Antibody Fv design against a Bacillaceae PqqD family protein

A phenylalanine on a helix, with acidic residues close by, was the most distinctive feature of the binding site on the target, a PqqD family protein from Bacillaceae. The binder was an antibody Fv. All structures and mutation effects described here were inferred from computational predictions, and none was measured.

Target sequence: MAIKINKHIIFHEEKNESMLINFVDNYMIGLDQVSTLIWKELMKDRDEIEIINYLAEKYQEDKKLLYKDVKEFLNDLEQAGVIKK

Starting Fv: VH: EVQLVESGGGLVKPGGSLKLSCAASGFTFSDYKMSWVRQTPEKRLEWVAMIGGEISSTYYPDSVKGRFTISRDNAKNTLYLQMSSLRSEDTAMYYCARNDDTNAFDYWGQGTLVTVSS VL: DIQMTQSPASQSASLGESVTITCLASQTLGTSVAWYQQKPGKSPQLLIYATSNLADGVPSRFSGSGSGTKFSFKISSLQAEDFVSYYCQQTKILPFTFGGGTKLEIK

Predicted starting complex, target first:
Amino acid sequence: MAIKINKHIIFHEEKNESMLINFVDNYMIGLDQVSTLIWKELMKDRDEIEIINYLAEKYQEDKKLLYKDVKEFLNDLEQAGVIKK
Amino acid sequence: EVQLVESGGGLVKPGGSLKLSCAASGFTFSDYKMSWVRQTPEKRLEWVAMIGGEISSTYYPDSVKGRFTISRDNAKNTLYLQMSSLRSEDTAMYYCARNDDTNAFDYWGQGTLVTVSS
Amino acid sequence: DIQMTQSPASQSASLGESVTITCLASQTLGTSVAWYQQKPGKSPQLLIYATSNLADGVPSRFSGSGSGTKFSFKISSLQAEDFVSYYCQQTKILPFTFGGGTKLEIK
Repeated sequence: MAIKINKHIIFHEEKNESMLINFVDNYMIGLDQVSTLIWKELMKDRDEIEIINYLAEKYQEDKKLLYKDVKEFLNDLEQAGVIKK
Repeated sequence: EVQLVESGGGLVKPGGSLKLSCAASGFTFSDYKMSWVRQTPEKRLEWVAMIGGEISSTYYPDSVKGRFTISRDNAKNTLYLQMSSLRSEDTAMYYCARNDDTNAFDYWGQGTLVTVSS
Repeated sequence: DIQMTQSPASQSASLGESVTITCLASQTLGTSVAWYQQKPGKSPQLLIYATSNLADGVPSRFSGSGSGTKFSFKISSLQAEDFVSYYCQQTKILPFTFGGGTKLEIK
């Protein structure tokens, strides 16, 4: 349930671009608009369900489609060593 | 039938830039993560970029980060790779590839050749 | 990065024989390994994903096995079209990395 963020991750946001930077392993992940919102919710200790509900309301989107997309993104972050589920 | 068709390769000098395109058809493009994979003259395969589907976060290995940008236009079913600050070691055949659920590459295009030479 | 050490680099064999190709990973992968075939002048094609699952349309003479750090790819009853190149790939941790390849040659 709880998602833990790697302590070496820095979030950088500049106008219309944002990214995650691992300052120990020196890699970067580019975030689009939706992934930026998801990351900001993770920084508030929101869980997967809370994030999906937030996005569904914000974008008037089907929760089932959002669940698949959000789960995929979180899995990618885990494969990149950014989070631990 | 799934099809991926790359274009935009060519000869470029070191320090130059080039933008590759990949036209996708035969599947719901926005549902799939997409990658670029290159093959060097020595036949070594190297993953060089990945982009998420509807949530389009981008991922790069150290060898190309800061120089390559993957992007997609889901309305046009097109994947892009913007390359800058090109080096001779970037010389390779560049393949557009579709990620399956396991991040294996289940479909590949025919490739487009990028040659970086003086 | 996870290093994938693929062996042998080349292998000679006769029609009808069986061959085994091996990949060693520098870290444990569970079952997150794929295998590709590449014919001369063509792009790679997926044969096996998640260590042992055949991709659609792949003949049953191809198989994969392994777990942890050692993974094997076997071709039983070699056909003429099988004498091409093969690559393993780990799919567990970014960056996704490939083995160095094996060229299979007819004797």

Numbering is sequential along each chain and follows no antibody scheme. Binder residues are marked VH or VL, and the others belong to the target. Each mutant was made from, and compared with, the best design so far, called the incumbent.

In the starting model, CDR-H2 covered that phenylalanine, Phe73, and reached the neighbouring target strand at Ile29 and Gly30. VH Lys33 met the acidic pair Glu72 and Asp76, while VH Asn103 and the backbone of CDR-L3 hydrogen-bonded to Gln79. From the framework, VH Lys65 bonded to the backbone of Asn26 and lay against Tyr27 and Met28.

With VH Thr58Asn + VL Phe96Ile, the Fv was predicted to bind the target far less strongly. VH Thr58, in CDR-H2, had hydrogen-bonded to the backbone of Gly30 through both its main chain and its side chain, whereas VL Phe96, in CDR-L3, had only grazed Gln79. The mutant could not be placed reliably on the target. Disturbed bonding along the strand was a plausible cause, but neither mutation was tried alone.

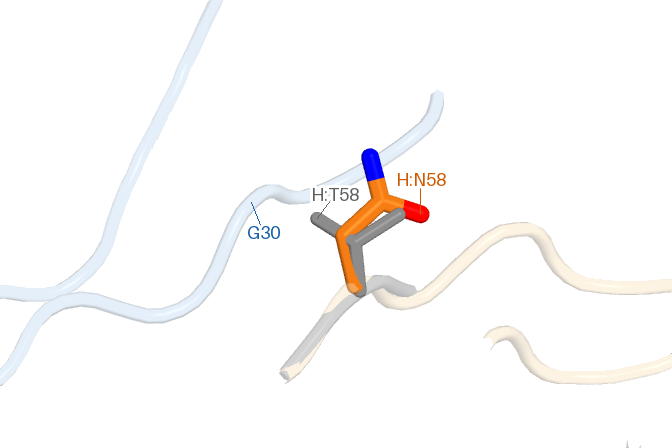
VH Thr58Asn overlaid on the earlier pose near target Gly30, with the old side chain gray, the new one orange and the target blue. The close-ups each come from a single predicted structure, whose polar contacts are dashed; the description keeps to bonds found in a majority of the models.

Against the target, the VH Tyr59Glu form was predicted to perform far worse than the incumbent. This CDR-H2 tyrosine had spanned strand and helix, resting on Ile29, Asp76 and Ala80, and no dependable binding geometry emerged without it. Glutamate removed the broad ring and probably brought an unfavourable negative charge close to Asp76.

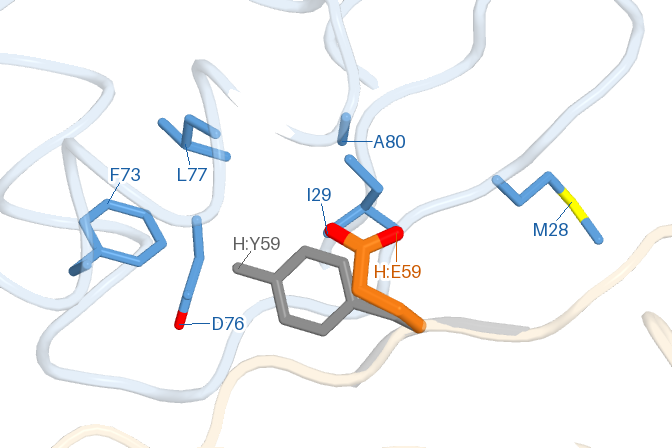
VH Tyr59Glu overlaid on the earlier pose, with target Met28, Ile29, Phe73, Asp76, Leu77 and Ala80.

Predicted affinity for VH Tyr59Phe showed a steep decline from the incumbent. Phenylalanine kept the ring that had lain against Ile29, Asp76 and Ala80, yet the position of the Fv became uncertain. This suggested that the hydroxyl mattered, although the starting contacts included no hydrogen bond from it to explain why.

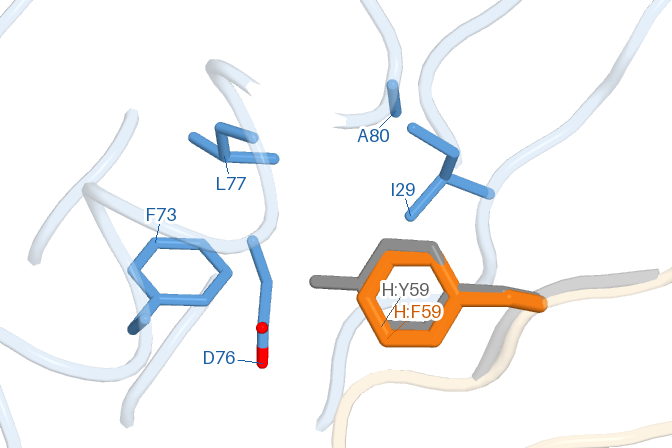
VH Tyr59Phe overlaid on the earlier pose, with target Ile29, Phe73, Asp76, Leu77 and Ala80.

The computed outcome of VH Tyr59Arg for engagement of the target was a large loss. Arginine could in principle have paired with Asp76, but there was no trustworthy model of the complex to show it. A flexible, charged side chain was probably a poor substitute for tyrosine over the nonpolar Ile29 and Ala80.

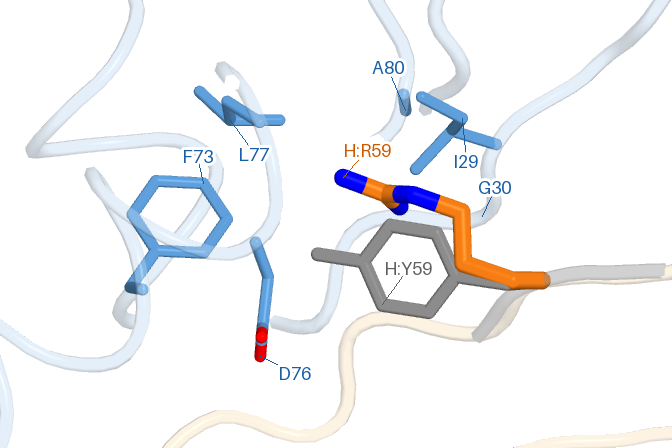
VH Tyr59Arg overlaid on the earlier pose, with target Ile29, Gly30, Phe73, Asp76, Leu77 and Ala80.

Once mutated by VH Ile55Ala, the binder was expected to hold the target much less strongly. This CDR-H2 isoleucine had fitted between helices, touching Val34 and Ser35 on one side and Asp69, Val70 and Phe73 on the other. The alanine mutant had no well-defined placement, presumably because a methyl group left much of that largely hydrophobic patch uncovered.

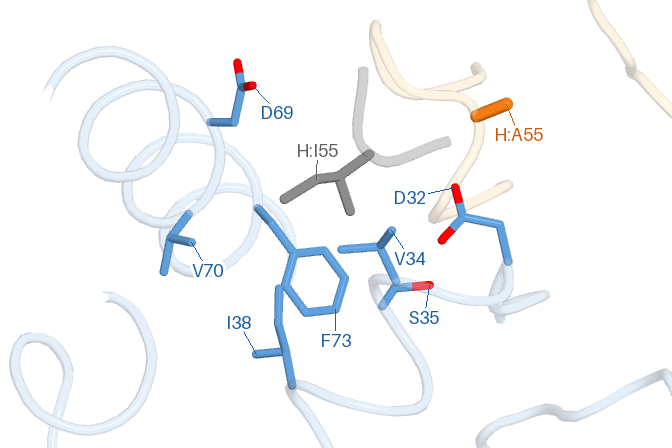
VH Ile55Ala overlaid on the earlier pose, with target Val34, Ser35, Ile38, Asp69, Val70 and Phe73.

The VH Ser57Ala form performed better against the target in the prediction and became the incumbent. This CDR-H2 position rested against Phe73 both before and after the mutation. With the contact unchanged, the likely benefit was chemical: alanine stayed small while sparing the interface a hydroxyl that would be costly to bury beside a nonpolar ring.

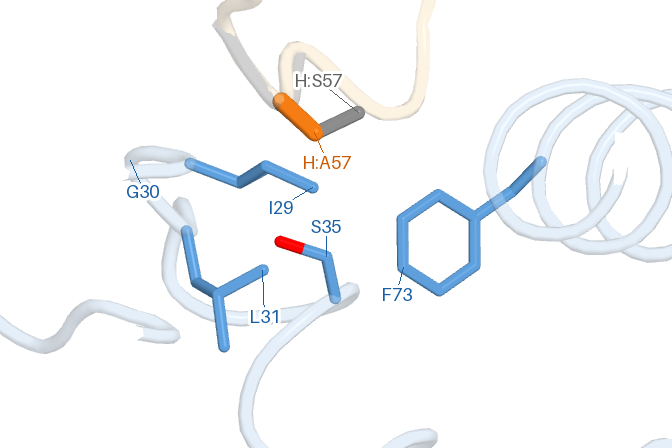
VH Ser57Ala with target Ile29, Gly30, Leu31, Ser35 and Phe73.

For VH Ser56Lys, modelled affinity improved over the incumbent, and the mutation was carried forward. Serine and lysine at this CDR-H2 position each lay against Asp32, in a target loop, and hydrogen-bonded to it through the binder's backbone. The added positive charge may have complemented the aspartate, though no salt bridge appeared.

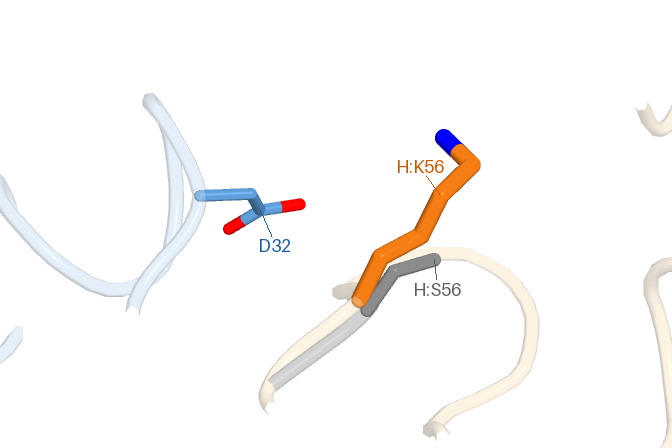
VH Ser56Lys beside target Asp32.

The predicted effect of VL Lys92Tyr on engagement was a heavy loss. The lysine, in CDR-L3, had bonded to Gln79 through its backbone, which tyrosine could in principle also do, but the mutant gave no credible arrangement on the target. The contacts did not explain this. Added bulk, or the loss of positive charge near an acidic site, may have contributed.

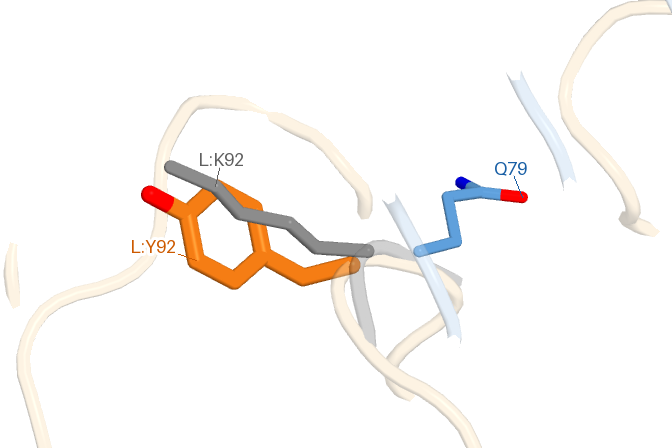
VL Lys92Tyr overlaid on the earlier pose, with target Gln79.

Carrying VH Lys56Gly, the Fv was predicted to bind far less strongly. The backbone hydrogen bond to Asp32 survived, but the packing against that residue disappeared, and a contact gained between VH Lys65 and Met28 did not compensate. The backbone bond alone thus seemed insufficient. Glycine also gave up the charge and may have loosened the loop.

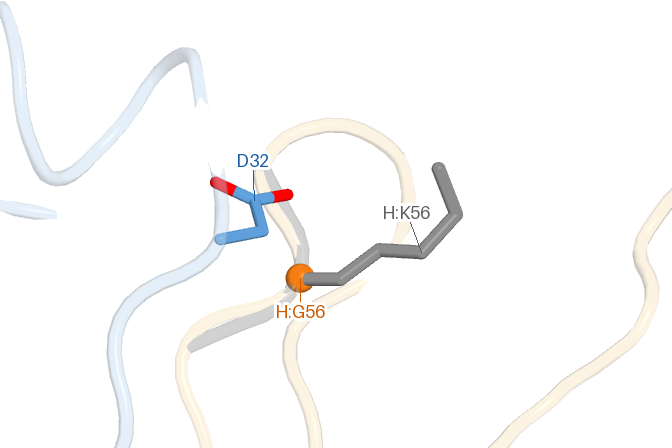
VH Lys56Gly beside target Asp32.

Against the target, the VH Ile55Phe + VH Tyr59Trp form was computed to fare much worse than the incumbent. Both mutations enlarged residues that already made close contact, VH Ile55 around Val34, Val70 and Phe73, and VH Tyr59 across Ile29, Asp76 and Ala80. The resulting complex was too uncertain to interpret. Crowding was a reasonable guess, but it could not be assigned to either position.

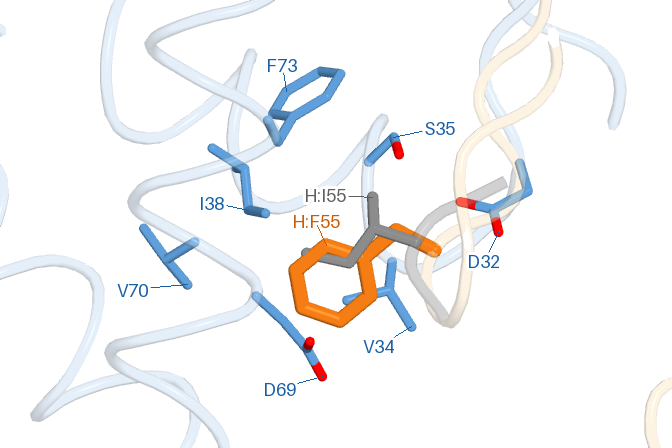
VH Ile55Phe with target Asp32, Val34, Ser35, Ile38, Asp69, Val70 and Phe73.

The affinity prediction for VL Leu94Ile was an improvement, making this mutant the incumbent. Like leucine, isoleucine at this CDR-L3 position made a main-chain hydrogen bond with Gln79 and sat against Gln79 and Ala80. Since the partners were the same, the gain may have come from moving the branch closer to the backbone, which can steady a loop or refine its fit.

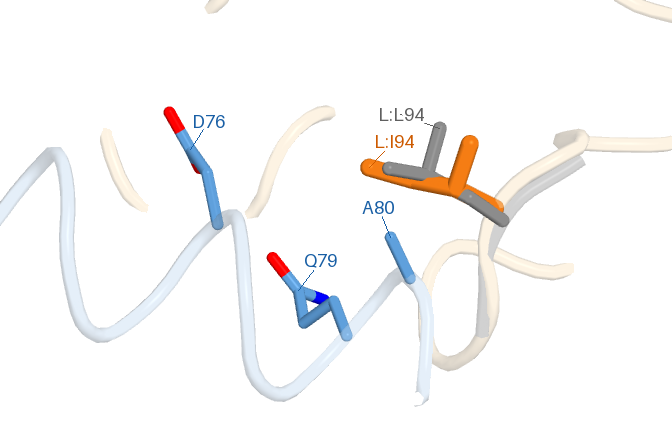
VL Leu94Ile with target Asp76, Gln79 and Ala80.

The modelled outcome of VH Lys33His for engagement was a large loss. The CDR-H1 lysine had lain along Glu72 and Asp76 and formed a salt bridge with the latter. Histidine still touched Asp76, but with a hydrogen bond in place of the salt bridge, and no longer reached Glu72. Elsewhere, VH Tyr60 gained packing and a main-chain bond with Met28, and VH Asp62 a main-chain bond with Asn26. Meanwhile VH Tyr59 left Ala80, VH Lys65 lost its bond to Asn26, and VL Ile94 lost its packing against Gln79. A shorter, mostly neutral side chain apparently served the acidic patch poorly.

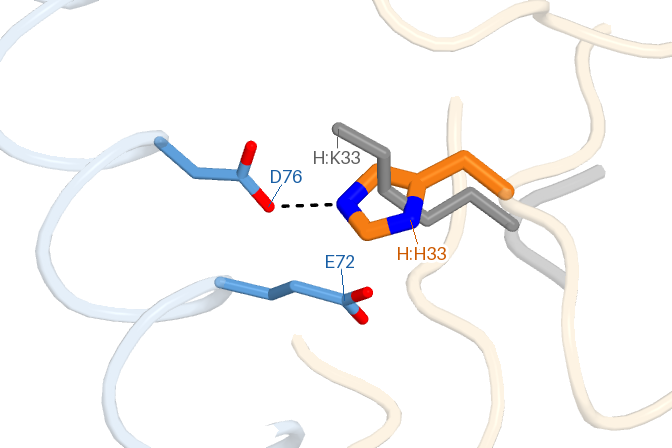
VH Lys33His with target Glu72 and Asp76.

With VH Lys56Asn, the binder was expected to bind much more weakly. Asparagine kept no consistent contact with the target, so both the packing and the backbone bond at Asp32 were gone. Polarity alone did not appear to replace the reach and charge of lysine.

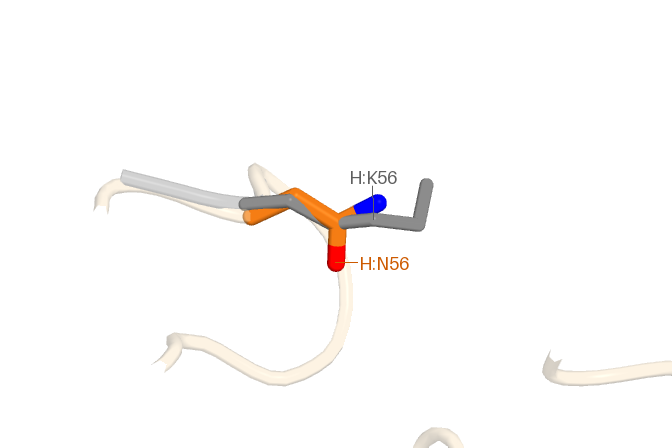
VH Lys56Asn with the earlier binder laid onto the new pose and no target residue near enough to draw.

The VL Ile94Val form was predicted to perform far worse against the target than the incumbent. Valine still touched Ala80 but lost both the packing and the main-chain bond with Gln79. The bonds from VL Lys92 to Gln79 and from VH Lys65 to Asn26 also disappeared. Valine branches where isoleucine does, so branching was evidently not enough, and the extra carbon of leucine or isoleucine probably helped to seat CDR-L3.

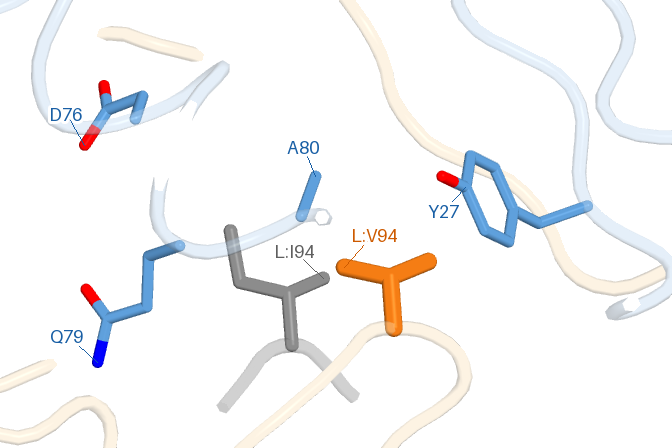
VL Ile94Val with target Tyr27, Asp76, Gln79 and Ala80.

Computed affinity for VH Lys33Arg showed no real departure from the incumbent, and lysine was retained. Arginine preserved the packing against Glu72 and Asp76 and the salt bridge to Asp76, and added a bridge to Glu72. Set beside the histidine result, this suggested that a long, positive side chain was what counted. The extra ion pair may have been offset by the cost of shedding water.

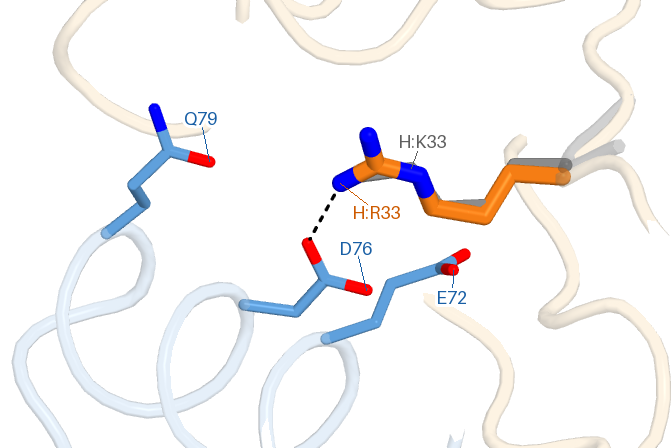
VH Lys33Arg with target Glu72, Asp76 and Gln79.

For engagement of the target, the predicted result of VH Lys56Val was a sharp loss. Valine stayed against Asp32, but its backbone bonded to Ser35 instead. VH Ile55 gained contact with Ile38 and VH Asp62 with Asn26, while VH Glu54 came close to the similarly charged Asp69. That repulsion, together with the missing positive charge, may have outweighed the new packing.

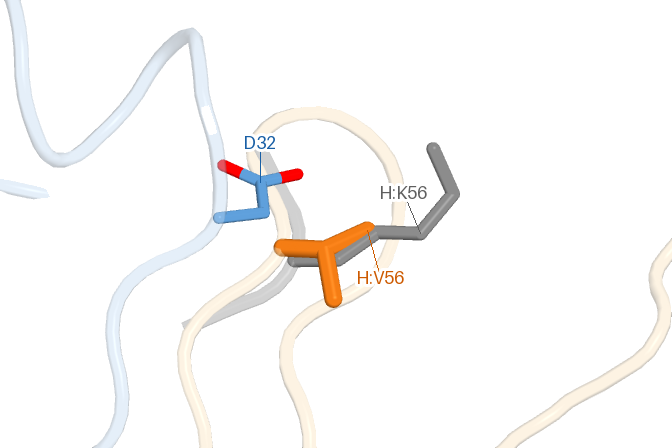
VH Lys56Val beside target Asp32.

When given VH Gly53Ala + VL Pro95Trp, the Fv was predicted to bind more strongly, and both mutations were kept. VH position 53, in CDR-H2, only brushed Glu72 as either glycine or alanine. In CDR-L3, the proline had made no lasting contact, whereas tryptophan lay against Tyr27, Ile29 and Ala80 and hydrogen-bonded to the Ala80 backbone. VH Tyr60 and VH Lys65 gained packing against Met28, the former with a main-chain bond, and VH Tyr59 lost its contact with Asp76. The indole, with its broad nonpolar face and hydrogen-bond donor, seemed well suited to this patch, but no mutant separated its effect from that of the alanine.

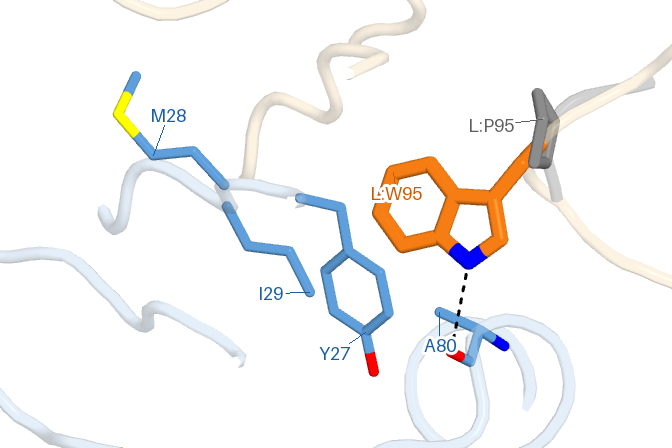
VL Pro95Trp with target Tyr27, Met28, Ile29 and Ala80.

On this new background, the VH Tyr59Arg form was computed to perform far worse than the incumbent. The tyrosine now rested on just Ile29 and Ala80, and replacing it again left the placement of the Fv unresolved. The contacts added by VL Trp95 on those same residues apparently did not make it dispensable.

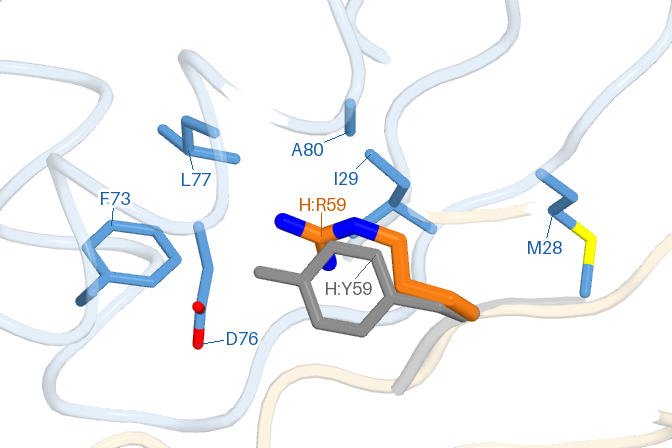
VH Tyr59Arg overlaid on the earlier pose, with target Met28, Ile29, Phe73, Asp76, Leu77 and Ala80.

The best design overall carried VH Gly53Ala + VH Ser56Lys + VH Ser57Ala + VL Leu94Ile + VL Pro95Trp. It was predicted to bind far better than the starting Fv, and its interface was modelled with confidence.

Final Fv: VH: EVQLVESGGGLVKPGGSLKLSCAASGFTFSDYKMSWVRQTPEKRLEWVAMIGAEIKATYYPDSVKGRFTISRDNAKNTLYLQMSSLRSEDTAMYYCARNDDTNAFDYWGQGTLVTVSS VL: DIQMTQSPASQSASLGESVTITCLASQTLGTSVAWYQQKPGKSPQLLIYATSNLADGVPSRFSGSGSGTKFSFKISSLQAEDFVSYYCQQTKIIWFTFGGGTKLEIK

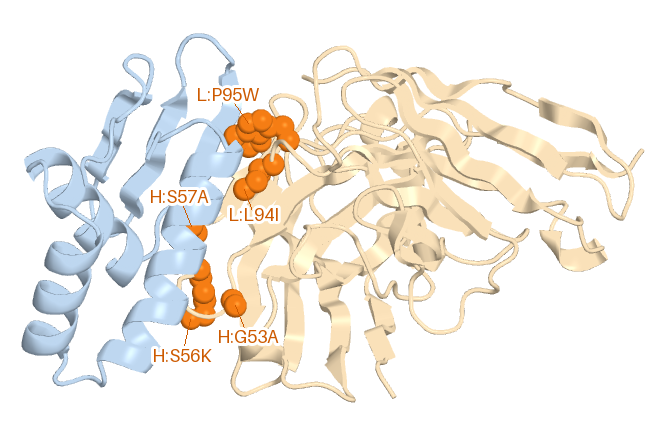
The whole final complex, with the target pale blue, the binder pale orange and the side chains that differ from the start as orange spheres.

Taken together, the predictions favoured an interface carried by CDR-H2 and CDR-L3, with nonpolar side chains closely matched in size to the target. That meant isoleucine at VH 55 against Val34, Val70 and Phe73, alanine at VH 57 over Phe73, and tyrosine specifically at VH 59 across Ile29 and Ala80. Beside Gln79 and Ala80, VL 94 did best as isoleucine, followed by leucine. Tryptophan at VL 95, reaching Tyr27 and Ile29, was favoured in company with alanine at VH 53. The acidic parts of the site suited long, positive side chains: lysine or arginine at VH 33 for Glu72 and Asp76, and lysine at VH 56 for Asp32. The best model also held backbone hydrogen bonds to Met28, Gly30, Asp32 and Gln79.

The predictions argued against shrinking VH 55 or VL 94, replacing VH Tyr59 even with phenylalanine, and exchanging the lysines at VH 33, VH 56 or VL 92 for the neutral residues tried. VH Thr58Asn + VL Phe96Ile and VH Ile55Phe + VH Tyr59Trp were also disfavoured, though each was assessed only as a pair.